Changes to a minibinder against an archaeal nucleotidyltransferase domain

The target is a nucleotidyltransferase domain-containing protein from Archaea.

Target sequence: MGEEERIDAILIWGSYAKREESARSDVDICIVAPGVDPYLLYKRTLKVGGLDGRLDIKIFELLPLYLKMEVIRDHEIIYARDRLRLYEYFYFFRKLWADQKRRQRL

Starting minibinder sequence: MREMLREFRELMQEAAESDMTAEEQFEMLAVALAFLNILLAYRDVLAAPDDDEEARRRRERRLRMLERRYERIRRELERILERRRRRERRRQ

The two are predicted to dock like this:
């Protein structure tokens, strides 16, 4: 195969990113990896495990648009392969969201 | 803990600028998730009571253990980066 599957970003989002965390809050993690099989990616994350399941790991490409938008609005970057390309990718979803809202008029 | 987070982010940024194989990227993902587990453990330790000398000593022991775990994870990430550097040199 001439192409390699790549992880584009690892993000913290949700209550932790908004600084609303408490001692019992989960840490919401979002992995951005277009072109990677989400099932294989999910299986790889299971091997690491969470601290009593306190890492809530989501795959960005599988999220419904409204949750994608929540991640886009408020996140912290742990890792990004290319920040400019990541934000261009996010902008695509911002446009899609705006277009969806126009179609939902009424 | 801020210094450890800053150091980890710097190493991850160096990895982001390298040409890693798919296997190396998944190894890096595992390292990142392990680091996040350490951050959660730090929060738990820091939230624990330290209202007597015994509690403070337990807290210090736990913090040192977490620092040792971080050092191991940092070395693993550095090993990934060194493997990539060796591959780059062979192409020259």
């Amino acid at each position: 195969m001439g192409e390699e599957e790549r992880i584009d970003a690892i993000l913290i989002w949700g209550s932790y990113a908004k600084r609303e965390e408490s001692a019992r809050s989960d840490v919401d993690i979002c992995i951005v990896a277009p072109g990677v099989d989400p099932y294989l990616l999910y299986k790889r994350t299971l091997k690491v495990g969470g601290l009593d399941g306190r890492l809530d790991i989501k795959i960005f490409e599988l999220l419904p648009l409204y949750l994608k938008m929540e991640v886009i609005r408020d996140h912290e970057i742990i890792y990004a392969r290319d920040r400019l390309r990541l934000y261009e990718y996010f902008y695509f979803f911002r446009k899609l969201w705006a277009d969806q809202k126009r179609r939902q008029r009424l | 803990m801020r210094e450890m987070l800053r150091e980890f982010r710097e190493l991850m940024q160096e990895a982001a600028e390298s040409d890693m194989t798919a296997e190396e990227q998944f190894e890096m993902l595992a390292v990142a998730l392990a680091f996040l587990n350490i951050l959660l453990a730090y929060r738990d330790v820091l939230a624990a009571p330290d209202d007597d000398e015994e509690a403070r000593r337990r807290r210090e022991r736990r913090l040192r253990m977490l620092e040792r775990r971080y050092e191991r994870i940092r070395r693993e990430l550095e090993r990934i980066l060194e493997r990539r550097r060796r591959r780059e040199r062979r192409r020259q």

Structures and effects alike are computed: each effect comes from how a structure prediction model scores the interface, and no experiment has confirmed any of them.

The starting design is the first parent. On its second helix, L29 packs against I7, I10 and I31 of the target. What happens with the mutation L to F at position 29? Predicted affinity falls. Leucine's contacts with those three greasy residues are clear in the parent, but the variant gives no pose reliable enough to show what F29 touches. The larger aromatic ring may be too big for the space leucine fills. The parent stays as it was.

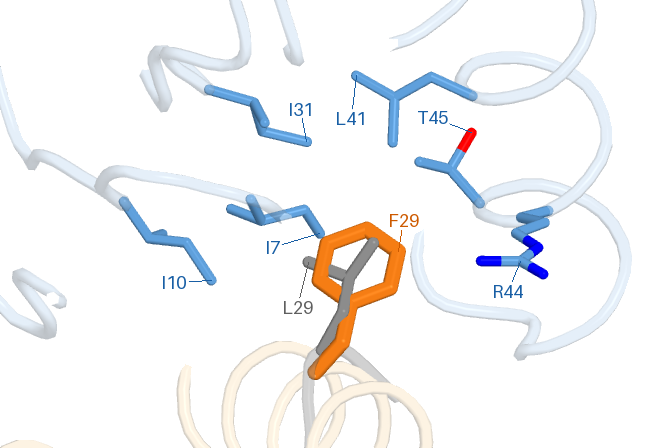
L to F at position 29, with the old side chain in gray, the new one in orange and target residues I7, I10, I31, L41, R44 and T45 in blue. Each close-up shows one of several predicted models, with close polar atoms joined by dashes; the text goes by what most predictions agree on, which may be fewer bonds.

Further along the same helix, would two large aromatic rings help, with L to W at position 40 and A to W at position 41? Predicted affinity is about unchanged. L40 packs on the target's V27, L51, R54 and L55; W40 keeps V27 and R54 but trades the other two for A23 and S25. W41 gains packing and a hydrogen bond with the target's D52, where A41 makes almost no contact. Meanwhile the binder's D44 loses its salt bridge to R54, and its L36 loses L55. The gains and losses may roughly cancel, and the parent is kept.

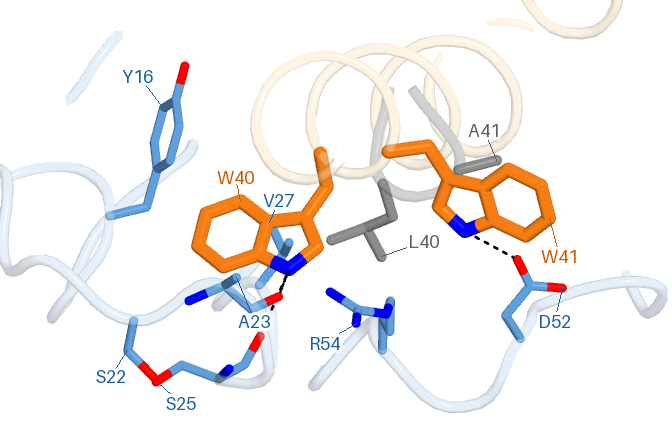
L to W at position 40 and A to W at position 41, with target residues Y16, S22, A23, S25, V27, D52 and R54.

Near the start of that helix, F26 lies against the target's L41 and R44. Can a positive charge do its job, through F to R at position 26? The variant is predicted to destabilize the complex. No dependable pose shows where R26 goes, so its new contacts are unknown. A likely reason is that a charged chain is a poor substitute for a greasy ring beside L41. The parent remains in place.

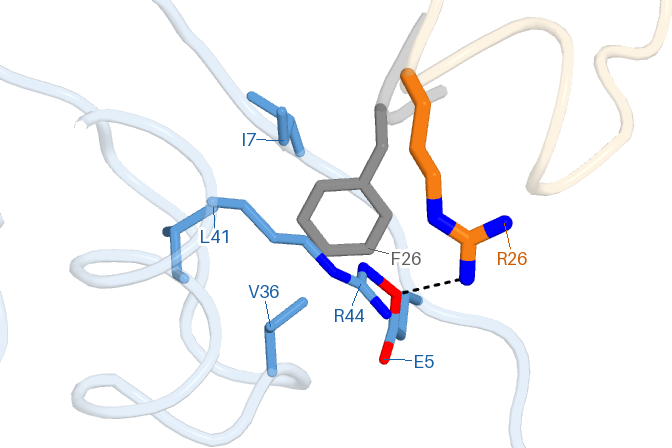
F to R at position 26, with target residues E5, I7, V36, L41 and R44.

In the middle of the helix, N37 packs on the target's L51, and its side chain hydrogen-bonds to the backbone of G49 and L51. What if that polar group is given up, with N to L at position 37? Predicted affinity hardly moves. L37 loses both hydrogen bonds and packs on G50 and L55 instead, while the binder's R9 loses its salt bridge to E76 on the target. New greasy contact may make up for the lost polar contact. The variant isn't carried forward.

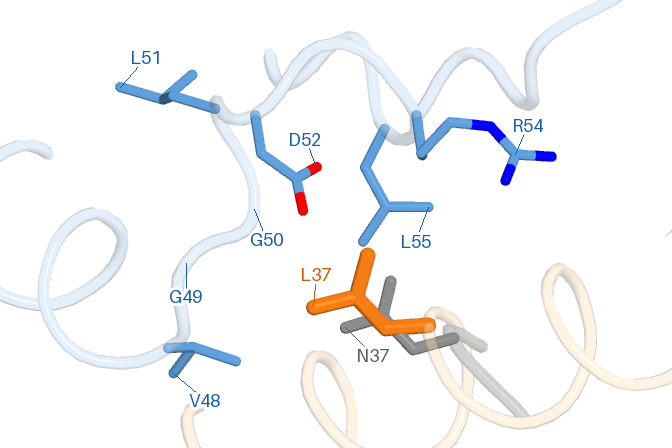
N to L at position 37, with target residues V48, G49, G50, L51, D52, R54 and L55.

On the first helix, the small A16 packs on the target's Y79. Is there room for a ring here, with A to H at position 16? The variant is predicted to be about as good as the parent. The model doesn't settle on a clear placement for H16, so the contacts can't say why the change costs so little. The parent is unchanged.

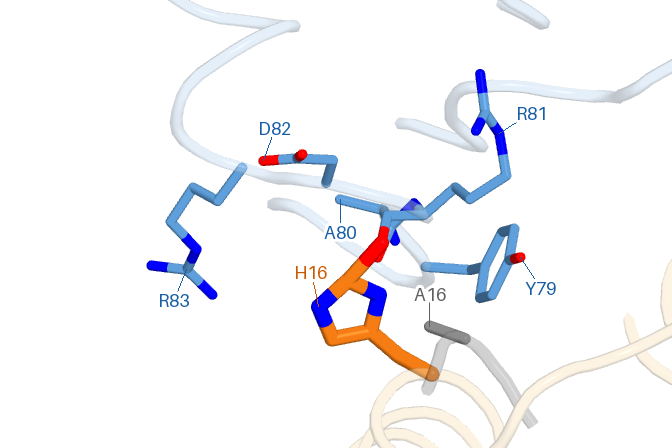
A to H at position 16, with target residues Y79, A80, R81, D82 and R83.

Where the loop leads into the second helix, consider two mutations together: M to L at position 20 and Q to S at position 25. Do they help or hurt? Together they are expected to enhance affinity. M20 makes a hydrogen bond to the target's R6 through its own backbone, whereas L20 only grazes R6. Q25 packs on R6 and its side chain hydrogen-bonds to the backbone of I7; the shorter S25 keeps that hydrogen bond and packs on I7 instead. Keeping the bond with a smaller side chain may be part of the benefit, but the two mutations aren't separated. Both are carried into the new parent.

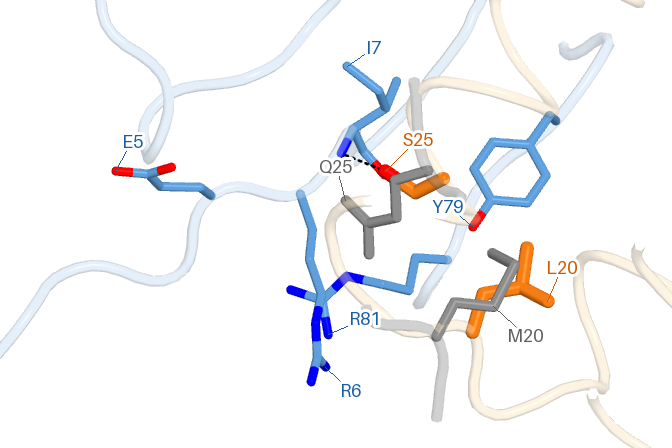
Q to S at position 25 and M to L at position 20, with target residues E5, R6, I7, Y79 and R81.

In this parent, F26 touches the target's I7, V36, L41 and R44. Arginine did poorly there, but might a negative charge suit R44 better, with F to E at position 26 and D to E at position 19 in the loop? Predicted affinity falls. E26 does form a salt bridge with R44, yet it loses I7, V36 and L41. E19 keeps the salt bridge that D19 has with R6, but now lies near the target's E4, which carries the same charge. The lost greasy contact probably outweighs the new salt bridge, though the pair can't be split. The parent stays.

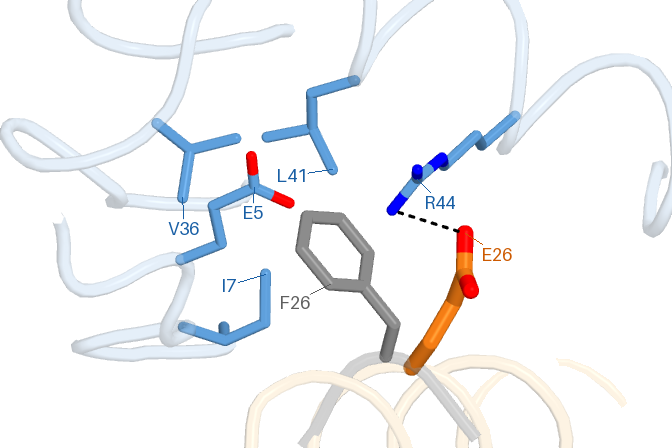
F to E at position 26, with target residues E5, I7, V36, L41 and R44.

L36, in the middle of the second helix, packs on I29, L55 and I78 of the target. What does an acid do among such greasy neighbors, with L to E at position 36? The variant is predicted to stabilize the complex. E36 still packs on L55 and I78 but loses I29. Elsewhere, the binder's L20 gains contact with Y79 and its A22 with R6, while M12 loses Y79. These contacts don't clearly explain why an acid does well here. E36 joins the parent.

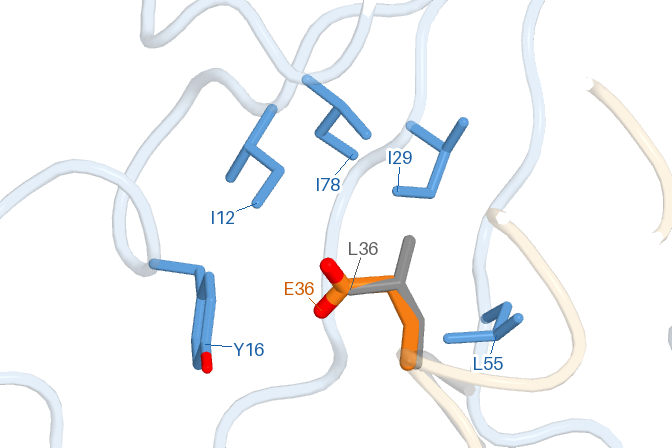
L to E at position 36, with target residues I12, Y16, I29, L55 and I78.

Back on the first helix, A16 still packs on the target's Y79. Histidine changed little there, so what about a greasy side chain, with A to I at position 16? Predicted affinity falls steeply. The variant has no pose firm enough to show I16's contacts. Size alone is a weak explanation, because histidine is also much larger than alanine, so the cause stays open. A16 is kept.

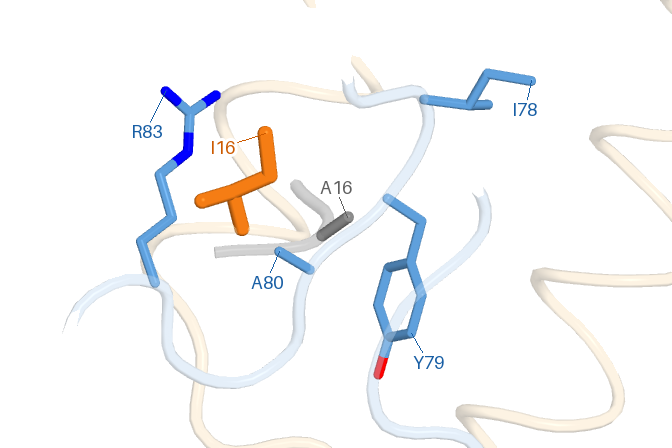
A to I at position 16, laid onto the earlier design's pose, with target residues I78, Y79, A80 and R83.

N37 now packs only on the target's L55. Could a side chain with both a ring and a hydroxyl do more, with N to Y at position 37 alongside A to S at position 34, one turn earlier? The pair is expected to enhance affinity. Y37 packs on L51, D52 and R54 and hydrogen-bonds to D52, while S34 only brushes V48 and L51. R69, on the binder's third helix, also gains hydrogen bonds to the backbone of the target's G49 and G50. Tyrosine's mix of aromatic and polar character fits these contacts, although the result belongs to both mutations. Both enter the parent.

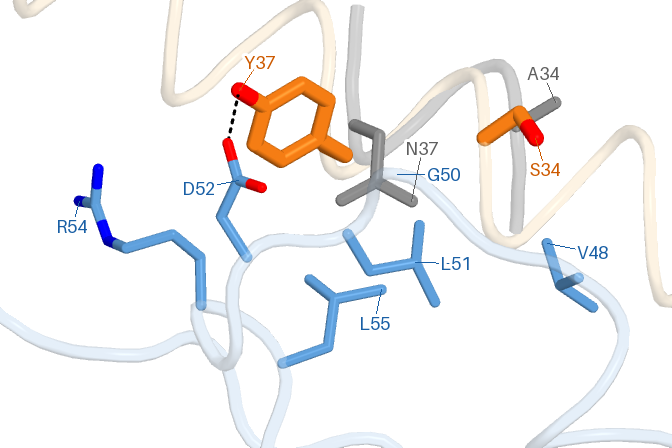
N to Y at position 37 and A to S at position 34, with target residues V48, G50, L51, D52, R54 and L55.

If tyrosine works at 37, does it also work near the start of the helix, with S to Y at position 25? Here the variant is predicted to destabilize the complex strongly. S25 packs on the target's I7 and hydrogen-bonds to its backbone, but no trustworthy pose shows what Y25 does. The much larger side chain may not fit in serine's place. S25 stays.

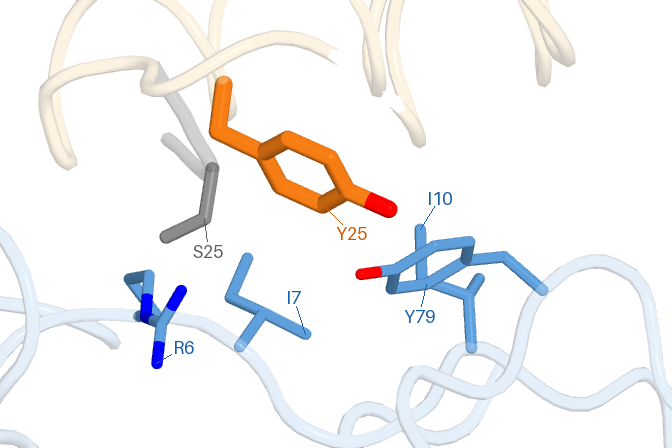
S to Y at position 25, with target residues R6, I7, I10 and Y79.

Phenylalanine was a poor swap for L29, which still packs on I7, I10 and I31 of the target. Is a still larger ring any better, with L to W at position 29? Predicted affinity drops sharply. Once more the pose is too uncertain to read W29's contacts. As with phenylalanine, excess size is a plausible cause. The parent keeps L29.

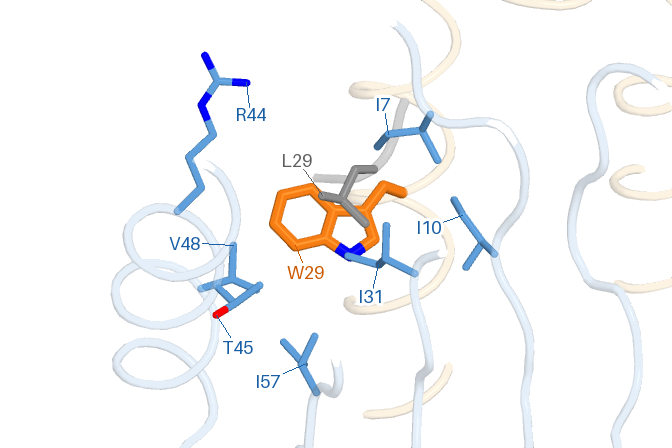
L to W at position 29, with target residues I7, I10, I31, R44, T45, V48 and I57.

On the third helix, R69 packs on the target's G50 and hydrogen-bonds to the backbone of G49 and G50. Does its charge matter, with R to E at position 69? The variant is expected to reduce affinity. E69 makes no lasting contact with the target, and the binder's Y37 loses both its packing on D52 and its hydrogen bond there. The shorter, oppositely charged side chain seems unable to take over arginine's role. R69 is retained.

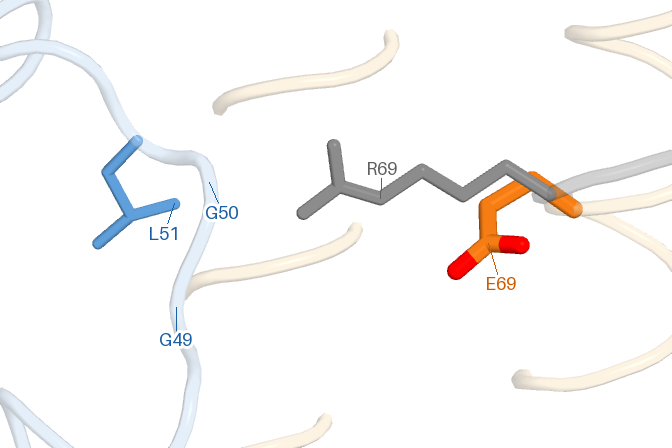
R to E at position 69, with target residues G49, G50 and L51.

Now take two aromatic mutations on the second helix: S to W at position 25 and E to Y at position 36. Can the interface take both? Predicted affinity falls by a large margin. In the parent, S25 holds the target's I7 by packing and a backbone-directed hydrogen bond, and E36 packs on I12, L55 and I78. Neither new side chain can be placed with confidence. Bulk at 25 may again be a problem, but the pair doesn't show how much each mutation contributes. The parent is untouched.

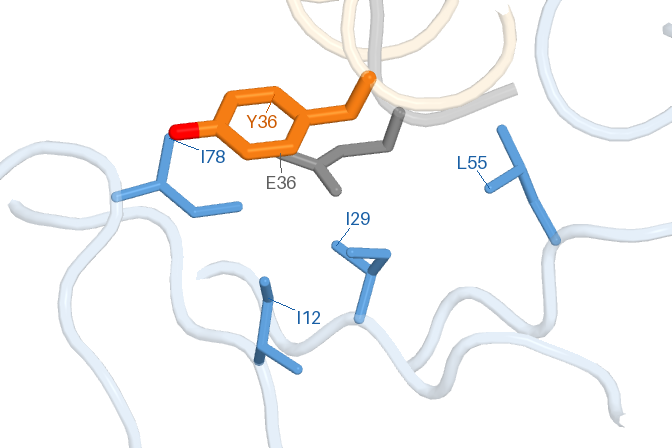
E to Y at position 36, with target residues I12, I29, L55 and I78.

Toward the end of the second helix, A41 has no steady contact with the target. Is anything gained from a larger greasy side chain, with A to I at position 41? The variant is predicted to stabilize the complex. Yet I41 only grazes the target's R54, so the contacts explain little of the gain. I41 is carried forward.

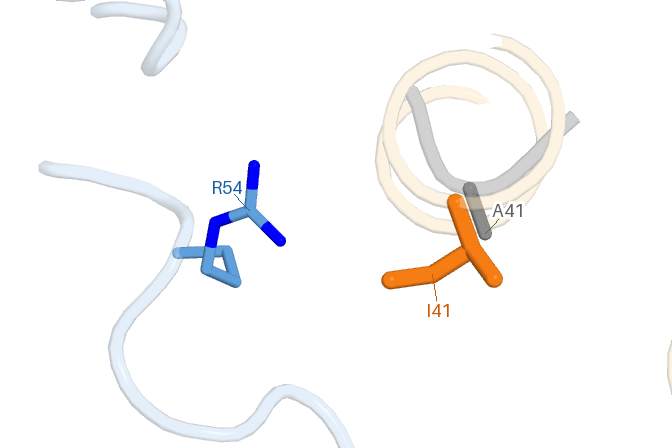
A to I at position 41, with target residue R54.

What of two mutations that barely involve the target: L to I at position 11 on the first helix and A to G at position 30 on the second? Together they are expected to reduce affinity. Position 11 has no steady target contact before or after, and position 30 only skims V48 both times. Glycine tends to loosen helices, which may contribute, but the pair leaves this unsettled. The parent is kept.

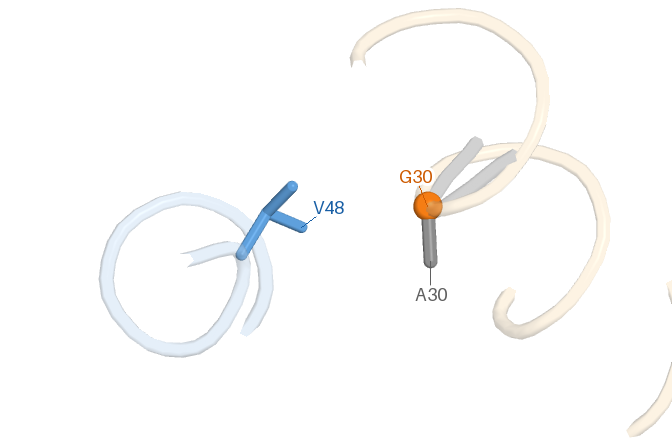
A to G at position 30, with target residue V48.

Finally, can two small adjustments be tolerated where larger ones were not, with S to T at position 25 and L to V at position 29? Predicted affinity falls heavily. The parent's S25 contacts I7, and its L29 packs on I7, I10 and I31; the variant's pose is too unsure to show whether any of this survives. Both changes are slight in size, so this patch may be finely fitted, but which mutation does the harm is unknown. The parent stands.

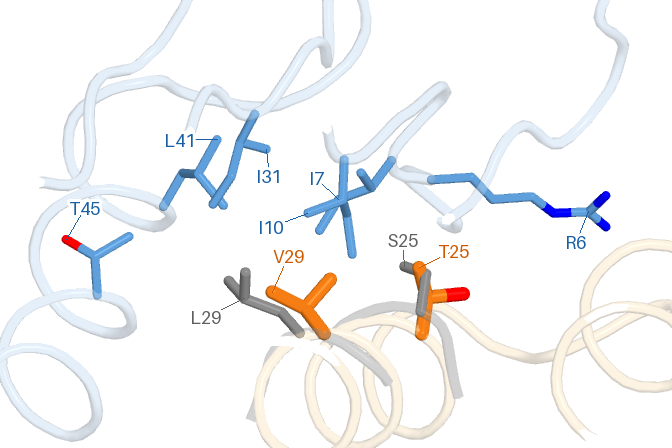
L to V at position 29 and S to T at position 25, with target residues R6, I7, I10, I31, L41 and T45.

The best design overall is therefore the parent that gained I41. It carries L20, S25, S34, E36, Y37 and I41, and its predicted affinity is far above that of the starting design.

Final minibinder sequence: MREMLREFRELMQEAAESDLTAEESFEMLAVALSFEYILLIYRDVLAAPDDDEEARRRRERRLRMLERRYERIRRELERILERRRRRERRRQ

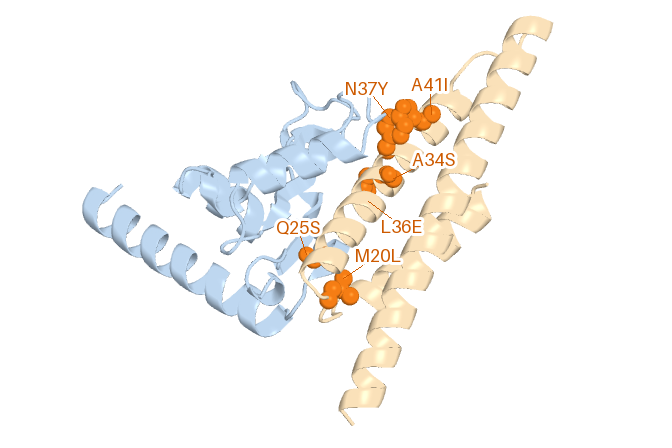
The whole final complex, with the target in pale blue, the binder in pale orange and the side chains that differ from the start as orange spheres.

What does this target want from a binder? The predictions favor a second helix that carries most of the interface. At position 29 they favor leucine against the target's I7, I10 and I31: phenylalanine and tryptophan both do worse, and valine fails in a pair. At 26 they favor a greasy aromatic ring, since neither charge replaces phenylalanine, though glutamate was tried alongside another mutation. At 25 they favor a small serine that bonds to the backbone of I7; tyrosine does far worse alone, as do tryptophan and threonine in pairs.

Around the target's L51, D52 and R54, tyrosine at 37 is favored, with the caution that it arrived together with S34. Arginine at 69 supports the same region through the backbone of G50, and reversing its charge is predicted to hurt. Glutamate at 36 and isoleucine at 41 are each favored on their own evidence, though their contacts don't say why. At 16, alanine is the safe choice: histidine is about neutral and isoleucine much worse. What the predictions advise against, above all, is bulk at 25 or 29 and charge at 26.